A patch of oily side chains bordered by charges is an awkward thing to bind. A partner has to cover the greasy middle closely enough to exclude water, while giving any polar group it buries something in return. That is the problem posed by this site on a STAS domain-containing protein from Endozoicomonas, and the binder facing it is an 85-residue helical minibinder. All structures and binding effects here are computed, and none has been checked by experiment.

Target sequence: MDYSTYQSNDCHVVELHDDFDSGTVNDIKGYFEGLIEDGAGDVLIDMSEMGEIDSSGVGALVFLYKRLRMNSRNLGLLGVNGQADELLTMLRISQAIKQYESIEEYLGKH

Starting binder: MSRRRLLRALSRERVEELLDRLFDIIYYIENELENGEGDDDEIEEEAEEEAERLMDKESEAEREFLADTFSRFYALIAASRRRRQ

In silico complex, binder last:
Amino acid sequence: MDYSTYQSNDCHVVELHDDFDSGTVNDIKGYFEGLIEDGAGDVLIDMSEMGEIDSSGVGALVFLYKRLRMNSRNLGLLGVNGQADELLTMLRISQAIKQYESIEEYLGKH
Amino acid sequence: MSRRRLLRALSRERVEELLDRLFDIIYYIENELENGEGDDDEIEEEAEEEAERLMDKESEAEREFLADTFSRFYALIAASRRRRQ
Repeated sequence: MDYSTYQSNDCHVVELHDDFDSGTVNDIKGYFEGLIEDGAGDVLIDMSEMGEIDSSGVGALVFLYKRLRMNSRNLGLLGVNGQADELLTMLRISQAIKQYESIEEYLGKH
Repeated sequence: MSRRRLLRALSRERVEELLDRLFDIIYYIENELENGEGDDDEIEEEAEEEAERLMDKESEAEREFLADTFSRFYALIAASRRRRQ
């Protein structure tokens, strides 16, 4: 799976560049587990250039969200659009996991 | 009261709590169907039973919200499995 990572103001950003589905999710799971074990800072998943998401991708987001919450850390989603926006809204994920248009919007509220 | 009205009566914070509890079940389903060696029908039956046990501890409005949300996830999982074949 193609993805990029960087840090901004103690926040970890993961930019997805591929479909986020059963064929790709396992490639990034180890990185997500590392973020959880780090024990510090919020995590933002940038979905602006992501392809399609399926139930495996949603499951990975839910897993990350719950594990971070156990340590009072937040998961946010950036640039949700298209098929992903429709799916996450239908599943009510947008009511639990906060969304932002950009990293700048996130930083302005935190 | 209609299902739509009951769902509107729940606060955003309560919705987040209900989704958090439901997410444990969804994570179990995905993990077992993807990585488990069990029978798919048995895994689904166990998940439905666990969801029912979770719902028995909630108010009527909360049960309806959980049941509706669970059915949406279940439909997605079923559709995803068909596409992979």

The target's nonpolar patch includes V62, F63, L87, L91 and I93, with K66, R92 and K98 around it and D54, S55 and S56 at one end. The binder meets it with its second and fourth helices. Each variant is made from the working design, the best one so far, and compared with it.

The first swap is E34W, in the second helix, where the binder's glutamate only grazes the target's S22 and S56. Predicted binding is essentially unchanged. The model cannot place this variant reliably, so there is no telling whether the large ring finds a partner. E34 stays.

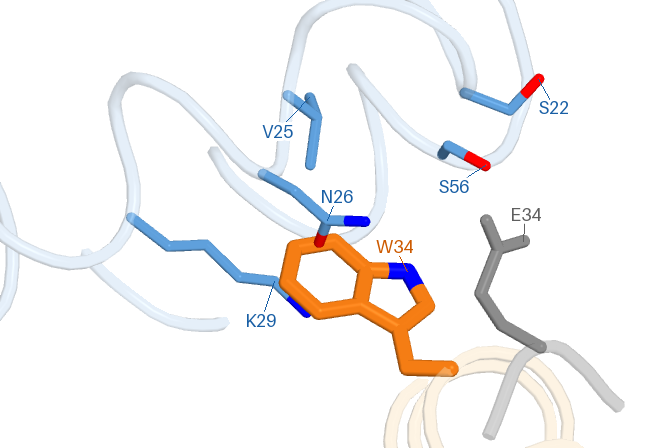
E34W, laid onto the earlier design's pose near target S22, K29 and S56, with the old side chain gray, the new one orange and target residues blue. Dashes in these pictures mark polar contacts in a single prediction; the discussion ignores those that don't recur across predictions.

R12E reverses a charge on the same helix, where the arginine sits near the target's equally positive K98. This leaves predicted binding about where it was. The glutamate does form a salt bridge with K98, but ion pairs at an interface's edge compete with water and may be worth little. The swap is not kept.

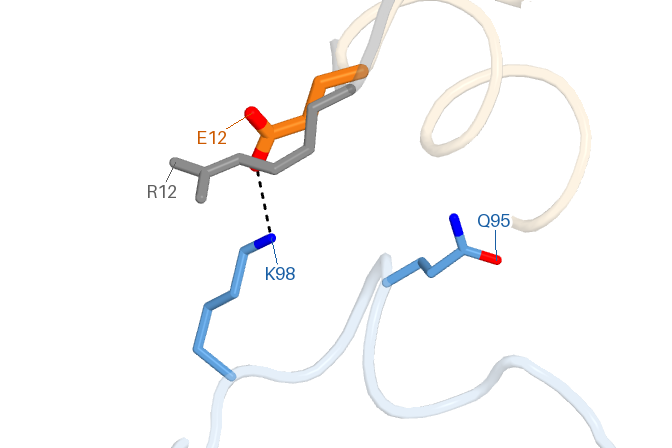
R12E beside the target's Q95 and K98.

Near the end of the fourth helix, R84T shortens an arginine that rests against target S22 and hydrogen bonds to S56. There is no real change in predicted binding. The variant's pose is uncertain, though the result suggests that these contacts are dispensable at this stage. R84 remains.

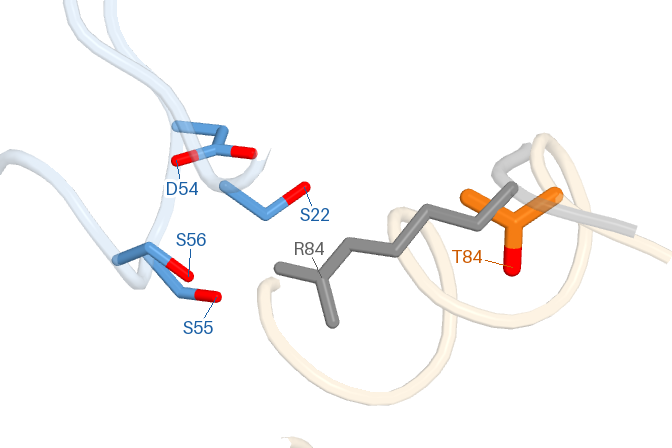
R84T with target S22, D54, S55 and S56.

L19P and R72V come together. The binder's L19 lies against target R92, Q95 and A96, while its R72 hydrogen bonds to the backbone of target M90 and sits close to the like charge of R92. Predicted binding is reduced, and no dependable pose emerges. Proline tends to break a helix and valine cannot make the arginine's hydrogen bond, so either swap could be responsible.

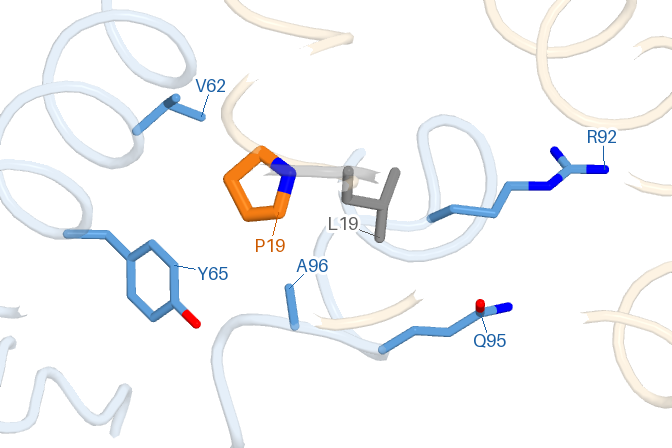
L19P, one of the paired swaps, among target V62, Y65, R92, Q95 and A96.

F65Q replaces a ring in the binder's fourth helix that packs against the target's R92. The result is reduced predicted binding. Without a trustworthy pose the reason is an inference: an aromatic face suits arginine's flat, charged head and carbon stem, and a polar amide is probably a poor substitute.

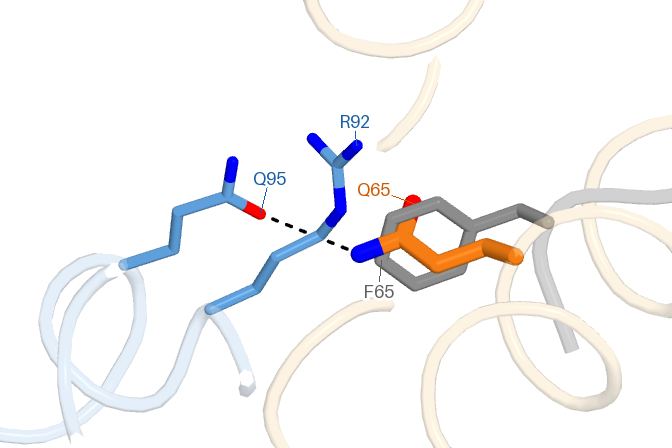
F65Q next to target R92 and Q95.

Farther along that helix, F73L alters a phenylalanine that contacts the target's L91 and I93. Predicted binding is reduced, and the variant cannot be positioned with confidence. Leucine is also oily, so the site may need the ring's reach and shape as well as its hydrophobicity. The working design is still the starting sequence.

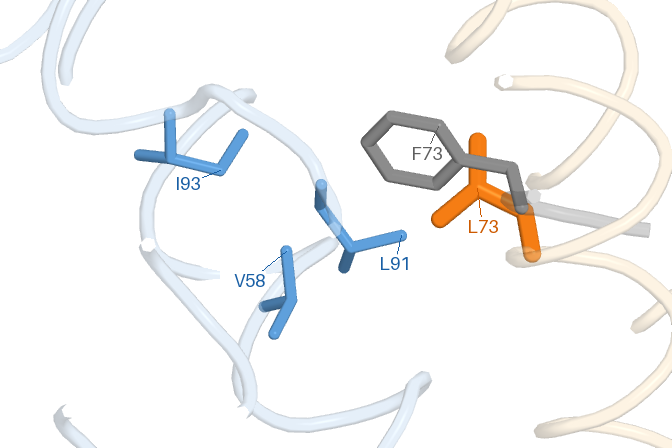
F73L facing target V58, L91 and I93.

S80D puts an acid in the fourth helix, in place of a serine that just brushes target D54 and S55. Predicted binding is improved. The aspartate packs against S55 and hydrogen bonds to both its side chain and its backbone, while elsewhere the binder's E34 gains a salt bridge to target K29. S55 lies at the start of a target helix, where exposed backbone NH groups welcome a carboxylate, and this likely outweighs repulsion from nearby D54. S80D enters the working design.

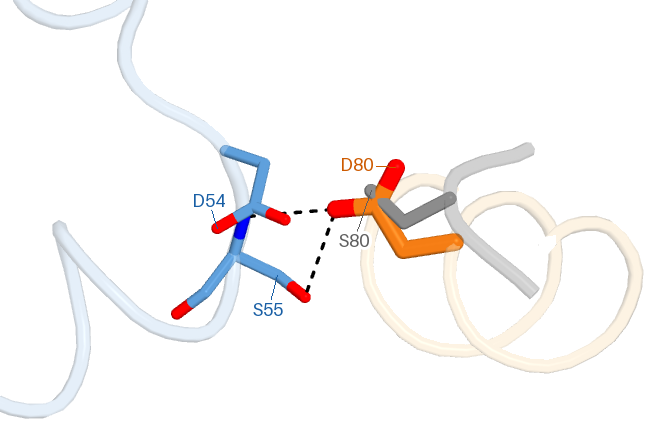
S80D alongside target D54 and S55.

F65N returns to the binder's ring on target R92, this time with asparagine. Predicted binding is sharply reduced, with no reliable pose to inspect. Glutamine and asparagine were tried in slightly different designs, but both results suggest that an amide cannot replace the broad aromatic surface. F65 stays.

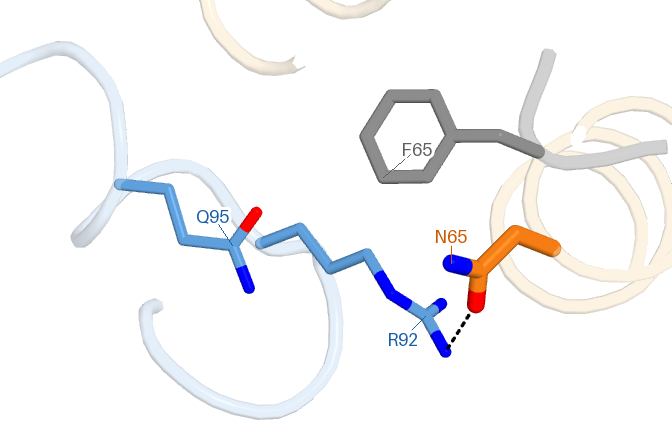
F65N close to target R92 and Q95.

The next variant combines R72V with R84L. The binder's R72 bonds to the backbone of target M90, and its R84 now hydrogen bonds to target S22 and S56 and forms a salt bridge with D54. Together the swaps reduce predicted binding, and the pose is unresolved. Neither nonpolar replacement can make those polar contacts. R72V appears in both weakened pairs, but since it is never tested alone, the blame cannot be assigned.

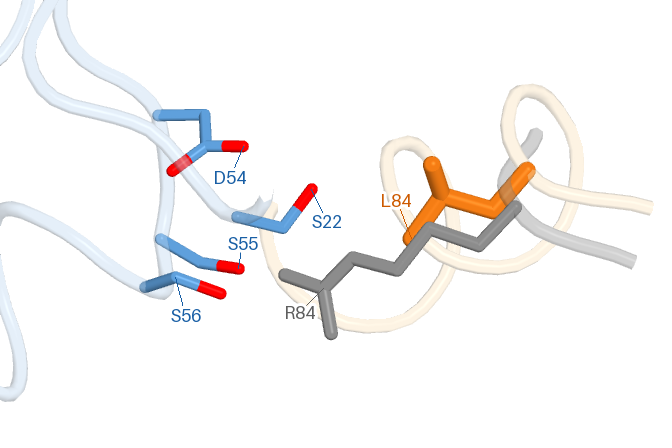
R84L, one half of the pair, with target S22, D54, S55 and S56.

Back on the second helix, Y27L exchanges a tyrosine that leans on the target's F63. Predicted binding is greatly improved. Leucine touches V62 as well as F63, and the binder's R72 now packs against target M90, although the salt bridge from binder E34 to target K29 disappears. A compact side chain with no hydroxyl probably fits this nonpolar surface better and lets the helices settle. The working design takes Y27L.

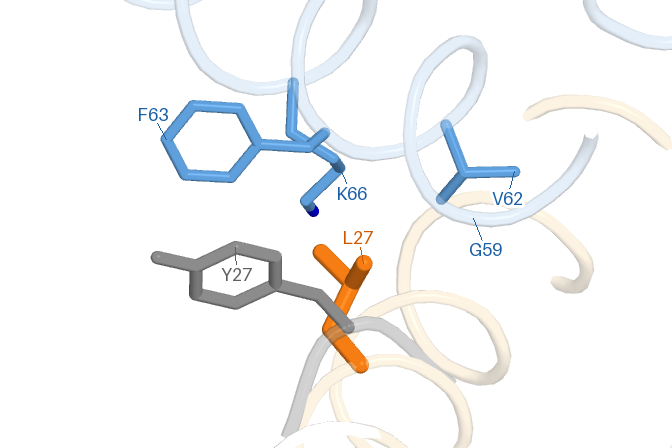
Y27L against target G59, V62, F63 and K66.

D80E adds one carbon to the binder's aspartate, which hydrogen bonds to target S55 beside D54. This reduces predicted binding. Glutamate keeps the hydrogen bonds and also presses against D54. The binder's L27 gains contact with target G59, while its R84 stops packing on S22. The longer chain may crowd one acid against another, and it has more flexibility to give up on binding. Aspartate is retained.

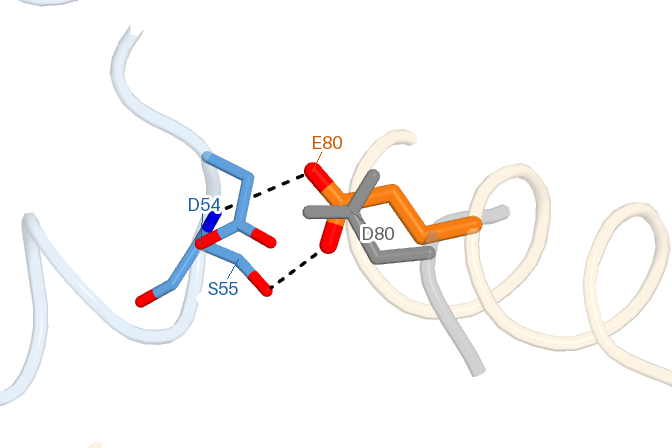
D80E with the target's D54 and S55.

I77S changes a fourth-helix isoleucine that has only a glancing contact with target S55. Predicted binding is strongly reduced. Serine touches S55 just as lightly, but its neighbors rearrange: binder F73 loses target I93 and meets S55, and binder L76 loses target L91. The isoleucine probably braces the side chains that do the binding, so a residue can matter while scarcely meeting the target. I77 stays.

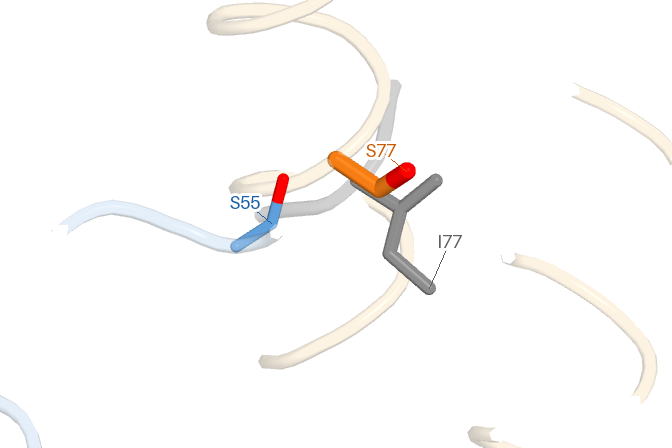
I77S near target S55.

E30M and G38K arrive in one variant. In the working design, the binder's E30 only skims target S55, S56 and G59, and its G38 lies in a loop with no lasting target contact. The pair improves predicted binding. Methionine packs against S55 and G59, while the lysine makes no steady contact. A flexible nonpolar chain plausibly suits the space above a glycine, though an effect of the lysine on the loop or overall charge cannot be excluded. Both swaps are carried forward.

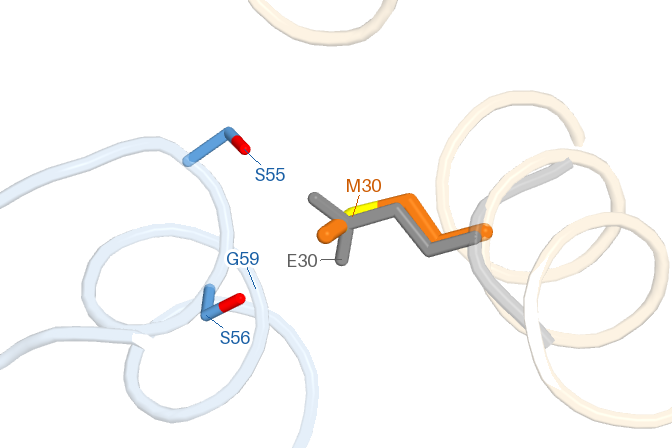
E30M, one of the two swaps, over target S55, S56 and G59.

R12E is tried again, now with Y28F. The binder's R12 hardly reaches target K98 by this point, and its Y28 has no consistent contact with the target. Predicted binding is effectively unchanged. Neither new residue engages the target steadily, and binder L19 loses its packing on target R92. As before, reversing this peripheral charge brings no evident benefit, and neither swap is kept.

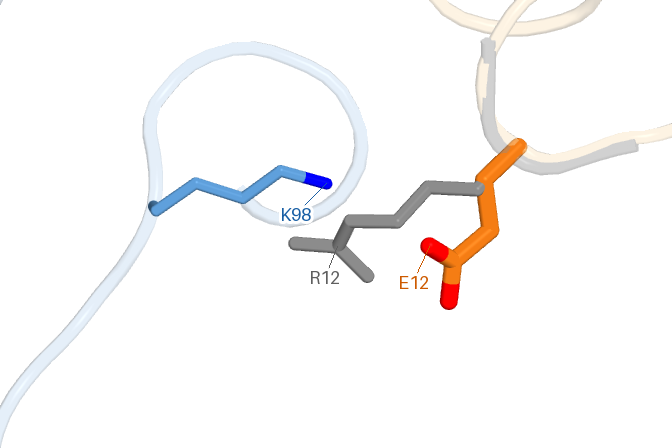
R12E, from the paired swaps, with target K98.

In the first helix, L7I changes a leucine that makes only faint contact with target R92. Predicted binding holds about level. Isoleucine is similarly marginal, as might be expected of so conservative a swap. A salt bridge appears between binder E16 and target K98 without an apparent payoff, and L7 remains.

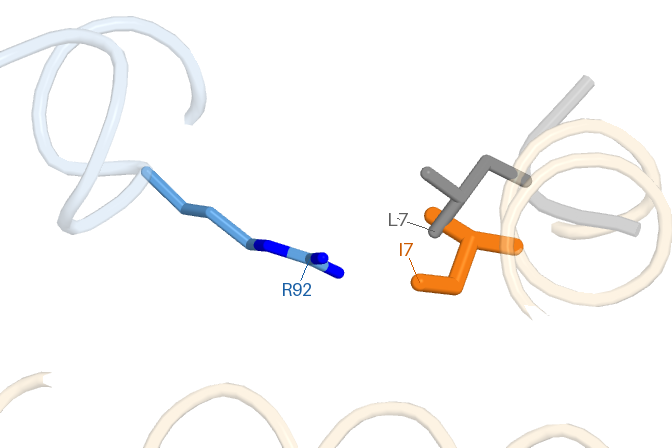
L7I near the target's R92.

E16T replaces that second-helix glutamate, which in the working design lightly touches target Q95, A96 and K98. The swap leaves predicted binding much the same. Threonine hydrogen bonds to the backbone of Q95, but at this edge it may merely replace a bond to water. The working design keeps E16.

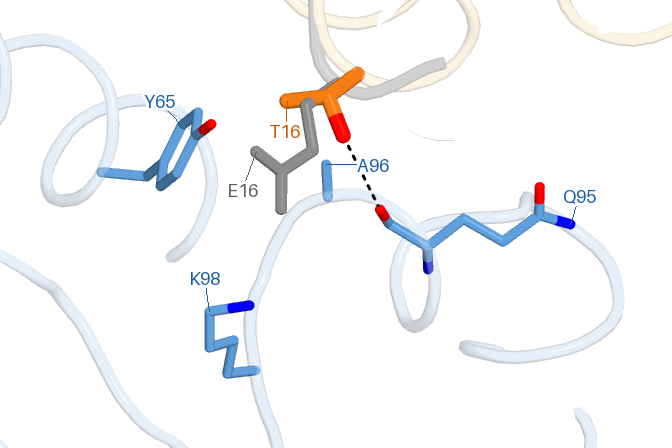
E16T among target Y65, Q95, A96 and K98.

E32Q removes a charge from a second-helix position that has no stable contact with the target. Predicted binding is practically unchanged. Glutamine makes no steady contact either, which probably explains the indifference, and it is not adopted.

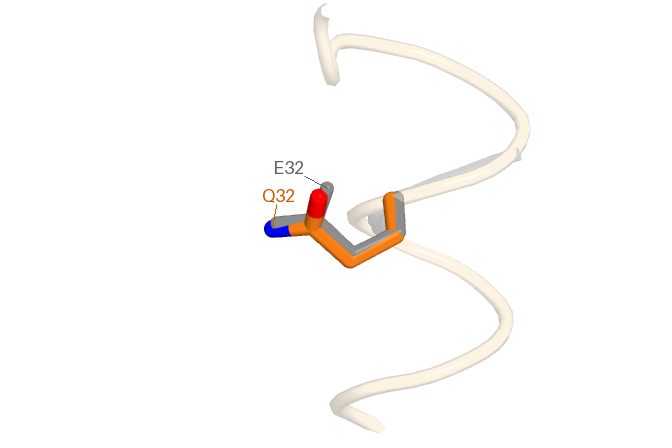
E32Q, with no target residue close enough to be drawn.

Next door, N31S shortens an asparagine that likewise does not engage the target. Predicted binding shows no meaningful shift. The serine also stays out of the interface, so one small polar residue seems as suitable as the other. N31 stays.

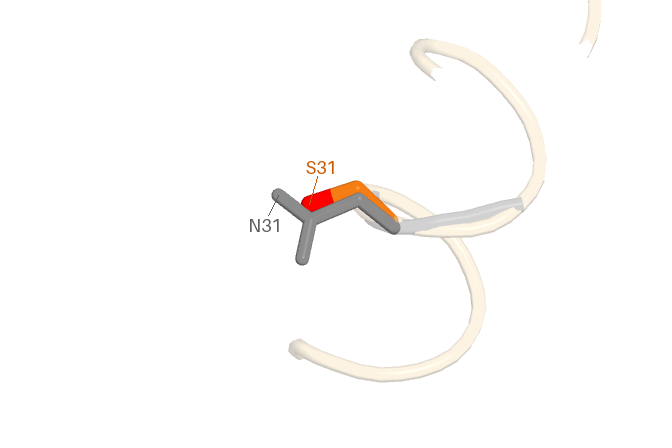
N31S, with no target residue near enough to show.

D80Y puts an aromatic ring in place of the binder's aspartate, which bonds to the side chain and backbone of target S55. Predicted binding is reduced by a wide margin. Tyrosine still packs on S55 but makes neither hydrogen bond. The binder's F73 also loses target V58, and its R84 no longer packs against S22. Relieving the repulsion from D54 apparently cannot make up for lost bonds and added bulk. Among serine, aspartate, glutamate and tyrosine, the short acid seems to offer the best geometry.

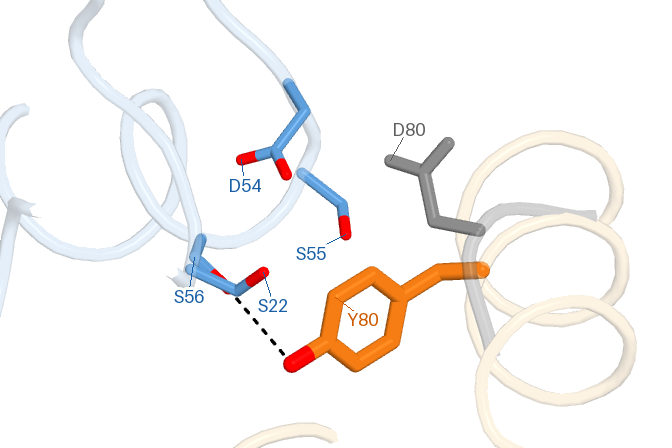
D80Y with target S22, D54, S55 and S56.

The best design overall carries Y27L, E30M, G38K and S80D. Its predicted binding is greatly improved over the start, and its interface is modeled with confidence.

Final binder: MSRRRLLRALSRERVEELLDRLFDIILYIMNELENGEKDDDEIEEEAEEEAERLMDKESEAEREFLADTFSRFYALIAADRRRRQ

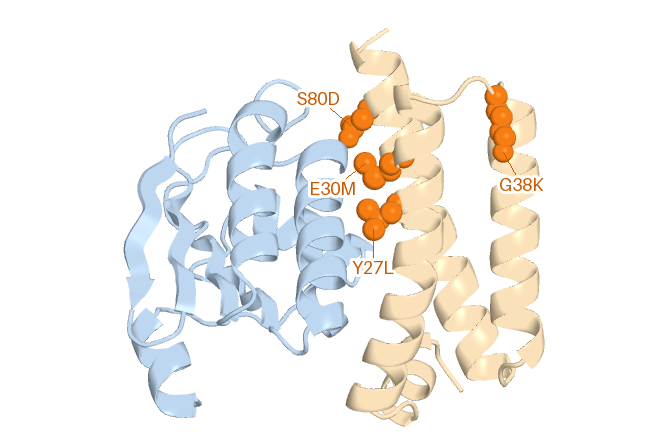
The whole final complex, with the target pale blue, the binder pale orange and the side chains that differ from the start as orange spheres.

For this target, the predictions favor a well-fitted nonpolar center. That means leucine over tyrosine at binder position 27, against target V62 and F63, and phenylalanine over leucine at 73, against V58, L91 and I93, with I77 as likely support. Methionine at 30 covers target S55 and G59, though its benefit is seen only together with G38K. The binder's F23, L19 and L76 complete the modeled packing, but none is tested alone.

Around that center, the models favor a short acid at binder position 80 to meet target S55, and an aromatic ring at 65 against target R92, which the binder's D68 and T69 also engage. Binder D20 and D24 pair with target K66, a contact left untested, while R72 and R84 supply polar bonds to the target's M90 backbone and the region around D54.

The predictions argue against amides at binder position 65, longer or bulkier residues at 80 and serine at 77. With less certainty, they also discourage proline at 19 and stripping out the arginines at 72 and 84 together. The swaps tried at 7, 12, 16, 28, 31, 32 and 34 make little predicted difference, even when they add a salt bridge or hydrogen bond.